Interviewer: The binder covers a patch made of one helix face, its flanking loops and some neighbouring strand residues. The target is a heavy-metal-associated domain-containing protein from a Hyphomicrobiaceae bacterium, possibly just one domain of it.

Target sequence: MIAMAASVSAVLTNSLGARVLTLRRRRDRRASAVFSIPALNCEHCVEAIANALYRLDGVEAVHGEPASRLIRVDYFADRADPAGIAEVMAQRGFEGAAQP

Starting minibinder: SEEFMKREAKIQVIKMYELAESGKMPLSDNKRRFLDYQYELARSKPDYNYYNYYDLLGFILSQ

Folding the sequences together gives this model.
């Protein structure tokens, strides 16, 4: 059995149902958080962080500036928050403090 | 070979993006955002990491 093909079909069906029934009540409560991450010192570090963060519900975009050791995360505040975002980064070795 | 895998990974990401754009593969918001990010990497980086494609595929196919 090819679970991948079945999973794609299930996603298509589920996505249509979810859009109709439950999830289009979203209000755009967009916010941004900037994190200072001392361990951010390589080109691929931003990719690793982005790959982890894009899996979170509510993360809209991840922007890295490794020269300044900063990550900016745009997110929907009704589904994500800076503490949760920081925790995911810390789990991957990128502990950092949110900037005001 | 590593070079072959890099080339194939880019091709597959681009194909997935085209399916999502045409509406033939609707995705939840976070899956679509991850795909969009991988598409930008695949088209902009000559050394696109093919492990990114495997991460993308696994996430898109997950529950």
């Amino acid at each position: 059995m090819i679970a991948m093909a079945a999973s794609v079909s299930a996603v298509l069906t589920n996505s249509l149902g979810a859009r109709v029934l439950t999830l289009r009540r979203r209000r755009d409560r967009r916010a941004s958080a900037v994190f200072s991450i001392p361990a951010l010192n390589c080109e691929h570090c931003v990719e690793a962080i982005a790959n982890a963060l894009y899996r979170l519900d509510g993360v809209e975009a991840v922007h890295g500036e490794p020269a300044s050791r900063l990550i900016r995360v745009d997110y929907f505040a009704d589904r994500a928050d800076p503490a949760g975002i920081a925790e995911v980064m810390a789990q991957r070795g990128f502990e950092g403090a949110a900037q005001p | 070979s590593e070079e072959f895998m890099k080339r194939e990974a880019k091709i597959q990401v681009i194909k997935m993006y085209e399916l999502a754009e045409s509406g033939k593969m609707p995705l939840s918001d976070n899956k679509r955002r991850f795909l969009d990010y991988q598409y930008e990497l695949a088209r902009s980086k000559p050394d696109y990491n093919y492990y990114n494609y495997y991460d993308l595929l696994g996430f898109i196919l997950s529950q």

How do the two meet?

Designer: All structures and binding effects here are predicted by computer, not measured in a laboratory. The target's helix presents E47, A50, N51, Y54 and R55, with E43 and H44 in a nearby loop and E60 and F76 on strands. The binder lays N30, R33, F34, Y37, Q38 and L41 of its second helix across this surface, joined by K45 from a loop and N52, D55 and F59 from its third helix. Each trial makes one mutation in the incumbent, the best design so far.

Interviewer: Trial 1 is D29E, in the binder's second helix. What happens?

Designer: Predicted binding is unchanged. D29 only grazes the target's R79, while the longer glutamate forms a salt bridge with the target's R26. The binder's N30 also switches its hydrogen bond from the target's R55 backbone to D57. The new charge pair brings no net benefit, so D29 stays.

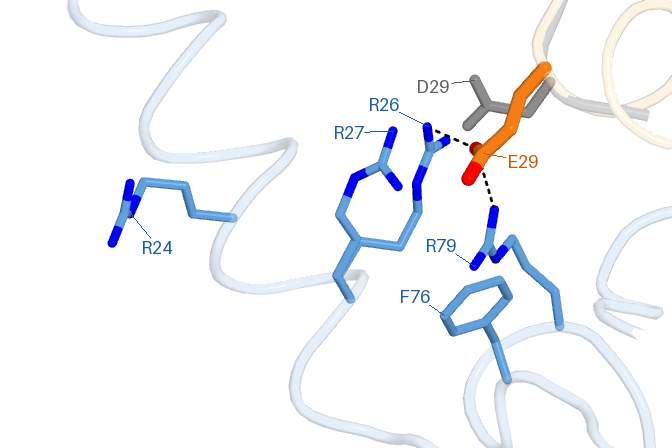
D29E near the target's R26 and R79, with the old side chain gray, the new one orange and target residues blue. Only one of the repeated predictions is pictured each time, with dashes for its possible hydrogen bonds; the text goes by what most predictions agree on, which may be fewer bonds.

Interviewer: What about K24M, in a binder loop?

Designer: It is predicted to weaken binding. K24 merely brushes the target's L12, and with methionine the binder has no reliable placement. So faint a contact doesn't explain the loss.

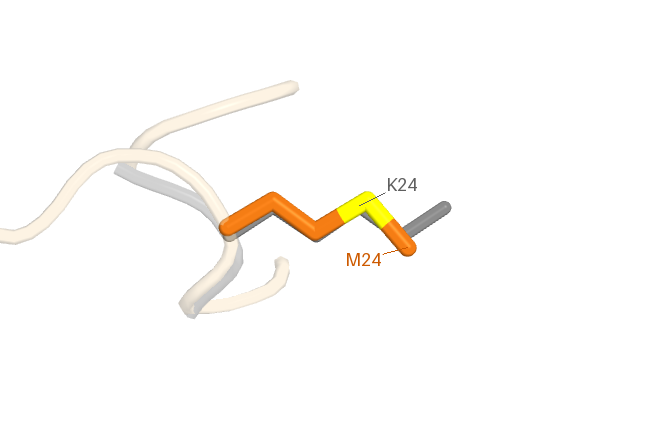
K24M laid onto the earlier pose, with no target residue close enough to draw.

Interviewer: And L61A, in the third helix?

Designer: Predicted affinity holds level. Neither leucine nor alanine keeps a stable contact with the target. The binder shifts and its K45 loses the salt bridge to the target's E43, at no evident cost. The incumbent stands.

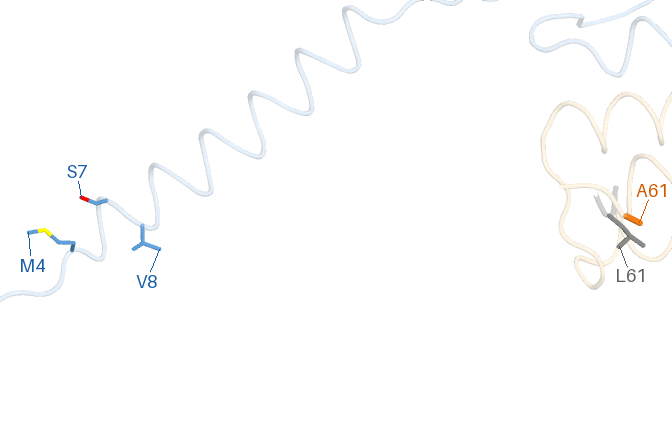
L61A with the target's M4, S7 and V8.

Interviewer: Trial 4 puts Y37P into the second helix.

Designer: Predicted binding is greatly reduced. Y37 rests against the target's A50 and Y54, and the proline variant cannot be placed with confidence. Proline removes the broad ring and also lacks the backbone NH a helix needs, so either lost packing or a distorted helix could be responsible.

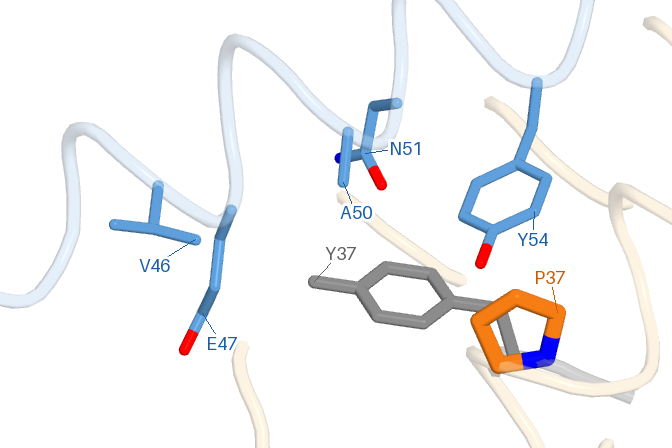
Y37P laid onto the earlier pose, near the target's E47, A50, N51 and Y54.

Interviewer: How does F59Y fare, in the third helix?

Designer: It is predicted to bind about as well. Either ring lies against the target's R55. The binder moves, bringing its D47 near the like-charged target E43 and losing the links from N30 to the target's R55 backbone and from K45 to E43. The hydroxyl offers no apparent advantage, and F59 remains.

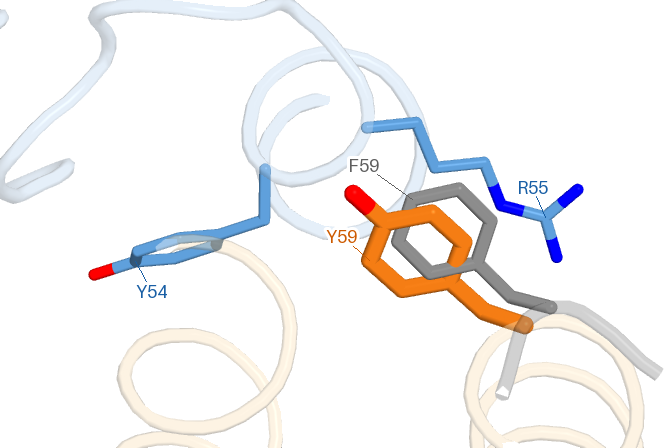
F59Y beside the target's Y54 and R55.

Interviewer: Next door, what does I60V do?

Designer: It leaves predicted binding where it was. Isoleucine just skims the target's V11, and valine settles against it, while the binder's N30 loses its hydrogen bond to the target's R55 backbone. Either branched side chain seems acceptable, and I60 is kept.

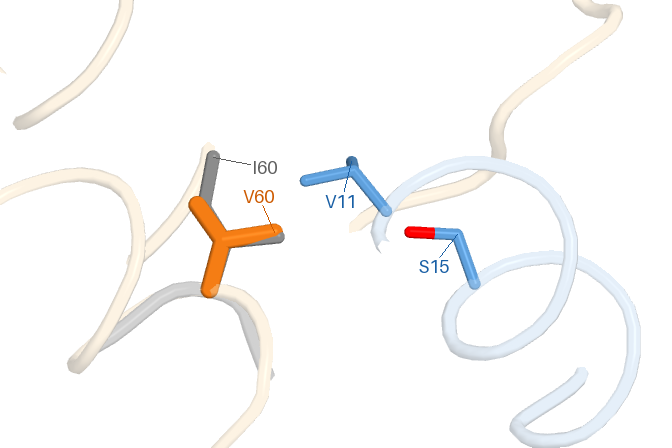
I60V near the target's V11 and S15, with the old binder laid onto the new pose.

Interviewer: Trial 7 is K45N, in the loop after the second helix.

Designer: Predicted affinity is essentially the same. Lysine's salt bridges with the target's E43 and E47 give way to a hydrogen bond with E47. The binder repositions, and its Q12, K15 and L19 reach the target's V8, while R33 leaves the target's Y54 and N52 loses its bond to the target's N51. A neutral polar residue appears workable, though the new contacts may be compensating. K45 stays.

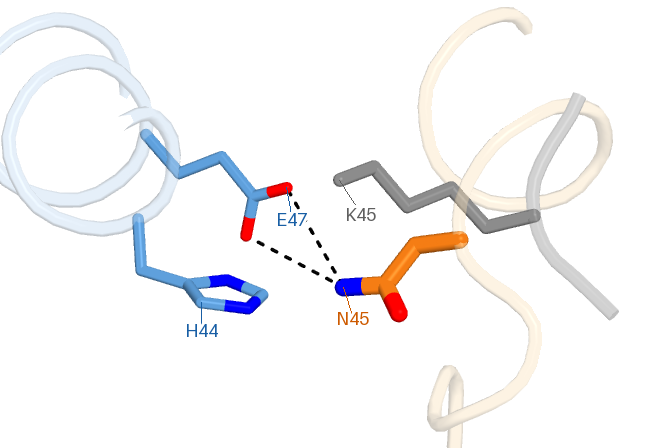
K45N near the target's H44 and E47, with the old binder laid onto the new pose.

Interviewer: What follows from R33L, in the second helix?

Designer: Predicted affinity decreases. Arginine stretches across the target's Y54, E60 and F76, whereas leucine yields no dependable pose. A long, positive side chain probably suits this mix of aromatic rings and an acid better than a short hydrophobic one.

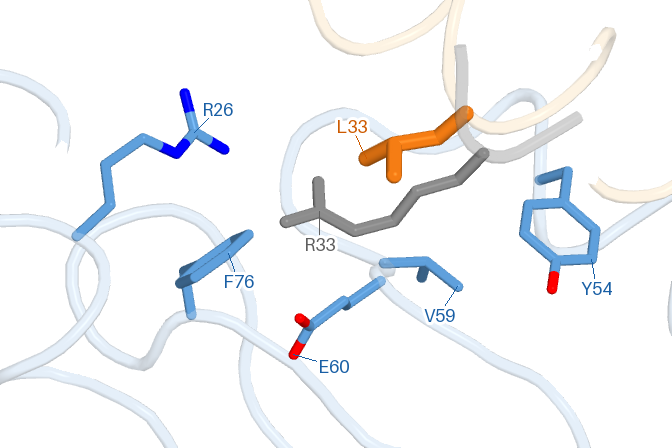
R33L with the target's Y54, E60 and F76.

Interviewer: Trial 9 is D55E, in the binder's third helix.

Designer: Predicted binding is improved, and this becomes the incumbent. Both acids form a salt bridge with the target's R55. Glutamate's extra methylene may let the charges meet more comfortably, and glutamate also suits a helix better than aspartate, though the contacts alone don't reveal the cause.

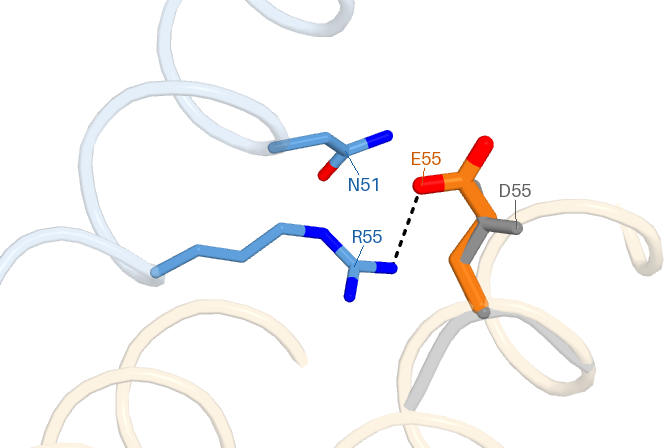
D55E near the target's N51 and R55, with the old binder laid onto the new pose.

Interviewer: With E55 in place, what about the loop mutation L27I?

Designer: There is no real change in predicted binding. Leucine's marginal touch on the target's S15 disappears with isoleucine, which suggests it contributes little. L27 is retained.

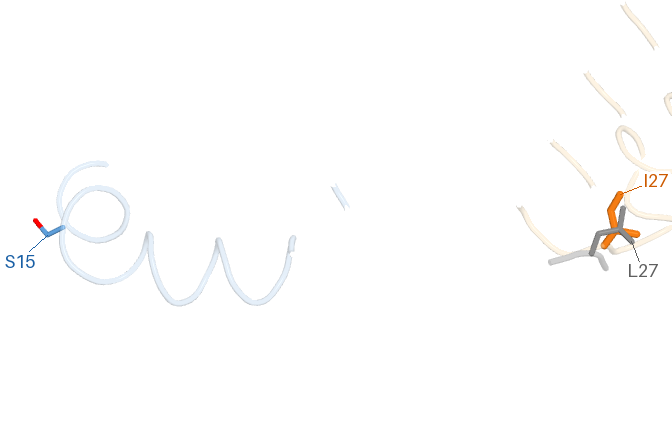
L27I near the target's S15.

Interviewer: And S28P, in the same loop?

Designer: That variant is predicted to bind worse. Neither residue has a lasting contact with the target, so the contacts offer no explanation. Proline might constrain the backbone leading into the second helix.

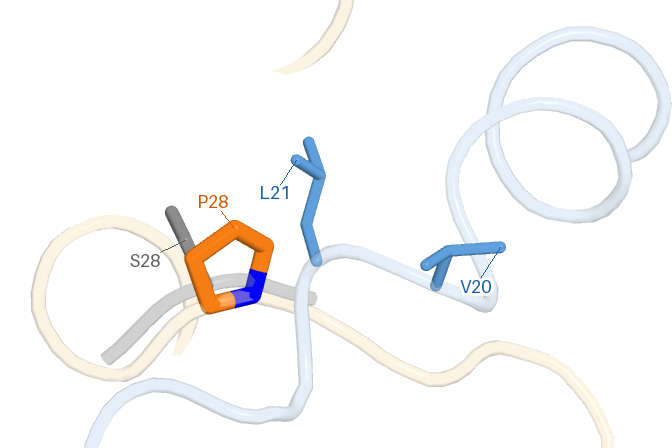
S28P with the target's V20 and L21.

Interviewer: Trial 12 brings F34M to the second helix.

Designer: Predicted affinity increases substantially, and M34 joins E55 in the incumbent. Methionine lies against the target's N51 and Y54, just as phenylalanine does, but the pose adjusts and the binder's E55 now also meets N51. I infer that a slender, flexible side chain lets the surfaces settle together better than a rigid ring.

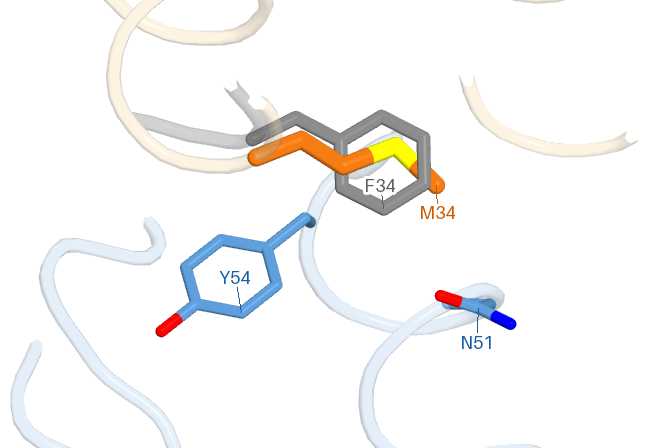
F34M against the target's N51 and Y54.

Interviewer: What happens with M34Y at that position?

Designer: It is predicted to weaken binding sharply. Tyrosine still touches the target's N51 and Y54, but the binder's N52 loses its hydrogen bond to N51. The ring may keep the same neighbours while disturbing the fit around them.

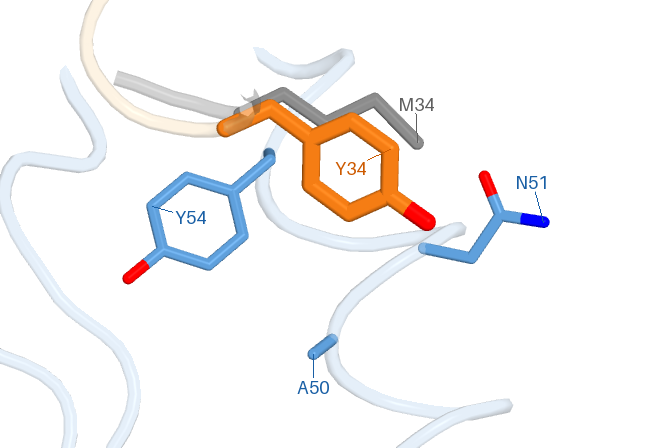
M34Y with the target's A50, N51 and Y54.

Interviewer: Trial 14 is N49H, in the loop before the third helix.

Designer: Predicted binding stays about level. Asparagine lightly touches the target's H44 and E47, and histidine makes fuller contact with H44. That extra contact brings no clear gain, so N49 stays.

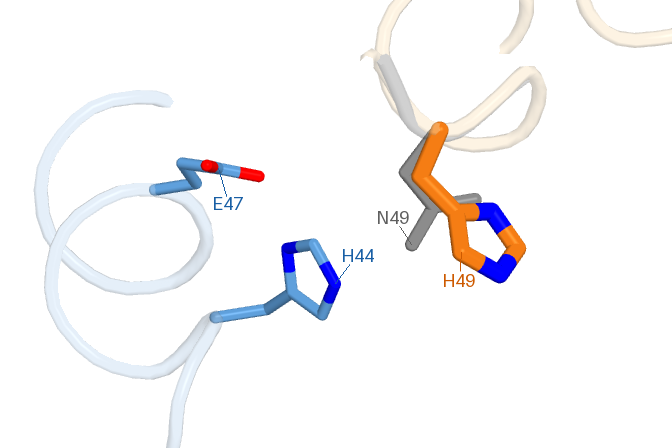
N49H near the target's H44 and E47.

Interviewer: How about M34W?

Designer: Predicted affinity decreases steeply. Where methionine fits against the target's N51 and Y54, tryptophan leaves the binder without a trustworthy pose. All three aromatic residues trail methionine here, consistent with a site that has little room for rings.

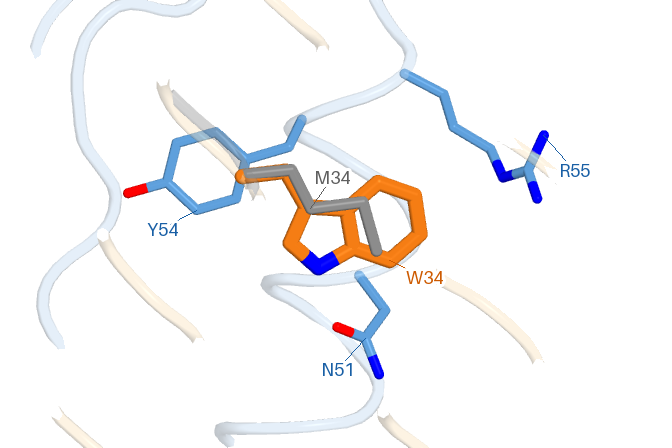
M34W laid onto the earlier pose, near the target's N51, Y54 and R55.

Interviewer: One helical turn along, what does Q38Y do?

Designer: It is predicted to bind much worse. Tyrosine keeps glutamine's hydrogen bond to the target's N51, and both bonds to and presses against the target's E47. The binder's Y48 and Y51 also reach the target's E43 and H44, respectively. But L41 loses the target's E47, and N52 and E55 lose the target's N51. The bulky ring seems to gain contacts at the expense of a better arrangement.

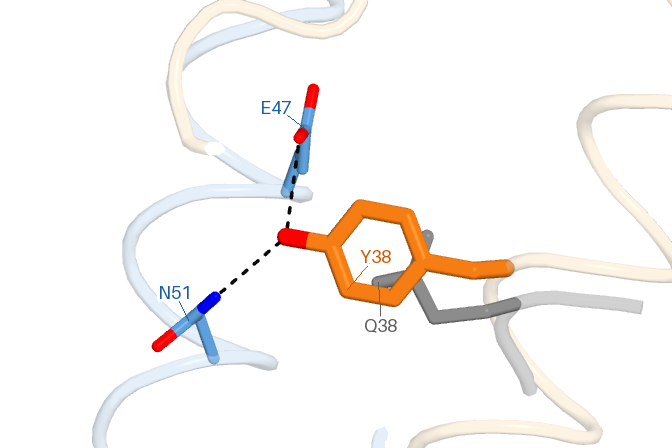
Q38Y with the target's E47 and N51.

Interviewer: Trial 17 makes the loop mutation K45D.

Designer: Predicted binding is heavily reduced. In this incumbent, lysine pairs with the target's E43, and with aspartate the binder's position becomes uncertain. Since neutral asparagine is tolerated in an earlier design, repulsion from the target's E43 and E47 is a likelier cause than the missing salt bridge alone.

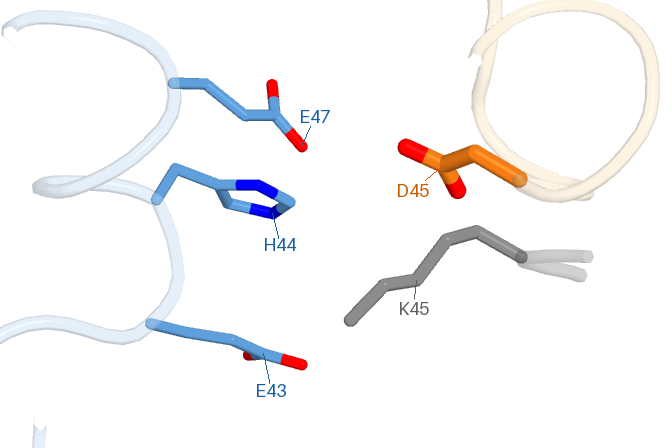
K45D near the target's E43, H44 and E47.

Interviewer: And Q38N, in the second helix?

Designer: It is predicted to strengthen binding, and N38 is carried forward. The shorter amide preserves the hydrogen bond to the target's N51. The binder's Y37 gains contact with the target's E47, while R33 lets go of the target's F76 and E55 no longer touches N51. Together with the tyrosine result, this suggests that a compact polar side chain fits best.

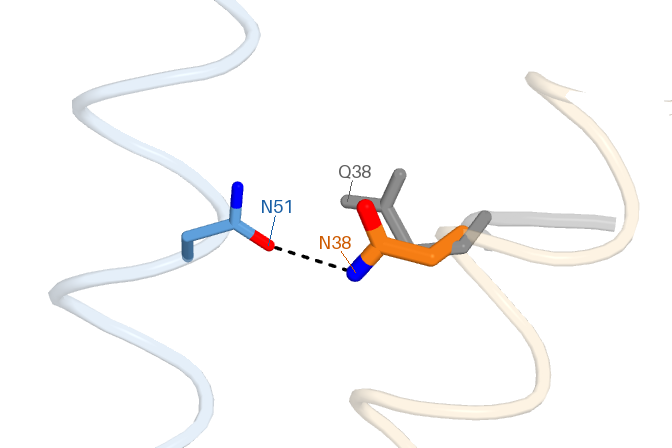
Q38N beside the target's N51.

Interviewer: Trial 19 is E18K, in the first helix.

Designer: Predicted affinity is unaffected. Neither residue engages the target consistently, which probably explains why reversing the charge matters so little. E18 stays.

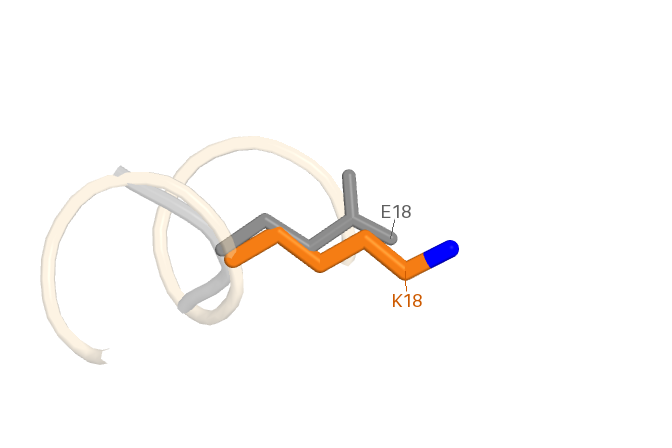
E18K, with no target residue close enough to draw.

Interviewer: Which design comes out best overall?

Designer: The one combining D55E, F34M and Q38N. It is predicted to bind far better than the starting design, and its interface is modelled with confidence.

Final sequence: SEEFMKREAKIQVIKMYELAESGKMPLSDNKRRMLDYNYELARSKPDYNYYNYYELLGFILSQ

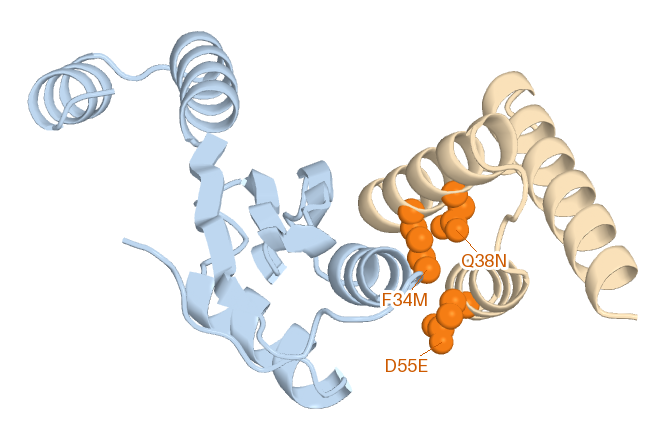
The final complex, with the target pale blue, the binder pale orange and the side chains that differ from the start as orange spheres.

Interviewer: So what does this target want from a binder?

Designer: The predictions favor a close fit around the target's N51 and Y54. On the binder, that means flexible methionine at 34, against both, and a short amide at 38, hydrogen bonding to N51 alongside N52. They favor keeping the long, positive R33 over the target's Y54 and E60, and Y37 across its E47, A50 and Y54. The target's R55 is best met by glutamate at 55, with either phenylalanine or tyrosine at 59. Near the acidic E43 and E47, binder position 45 can be lysine or neutral asparagine. N30 and L41 also contact the target, but no mutation tests them.

The predictions disfavor aromatic rings at binder position 34, tyrosine at 38, aspartate at 45, leucine at 33 and proline at 37. Proline at 28 and methionine at 24 also reduce predicted binding, despite little or no target contact at those positions. Extra contacts at the edges bring little, and the predicted gains come from adjusting the length and shape of side chains that already meet the target's helix.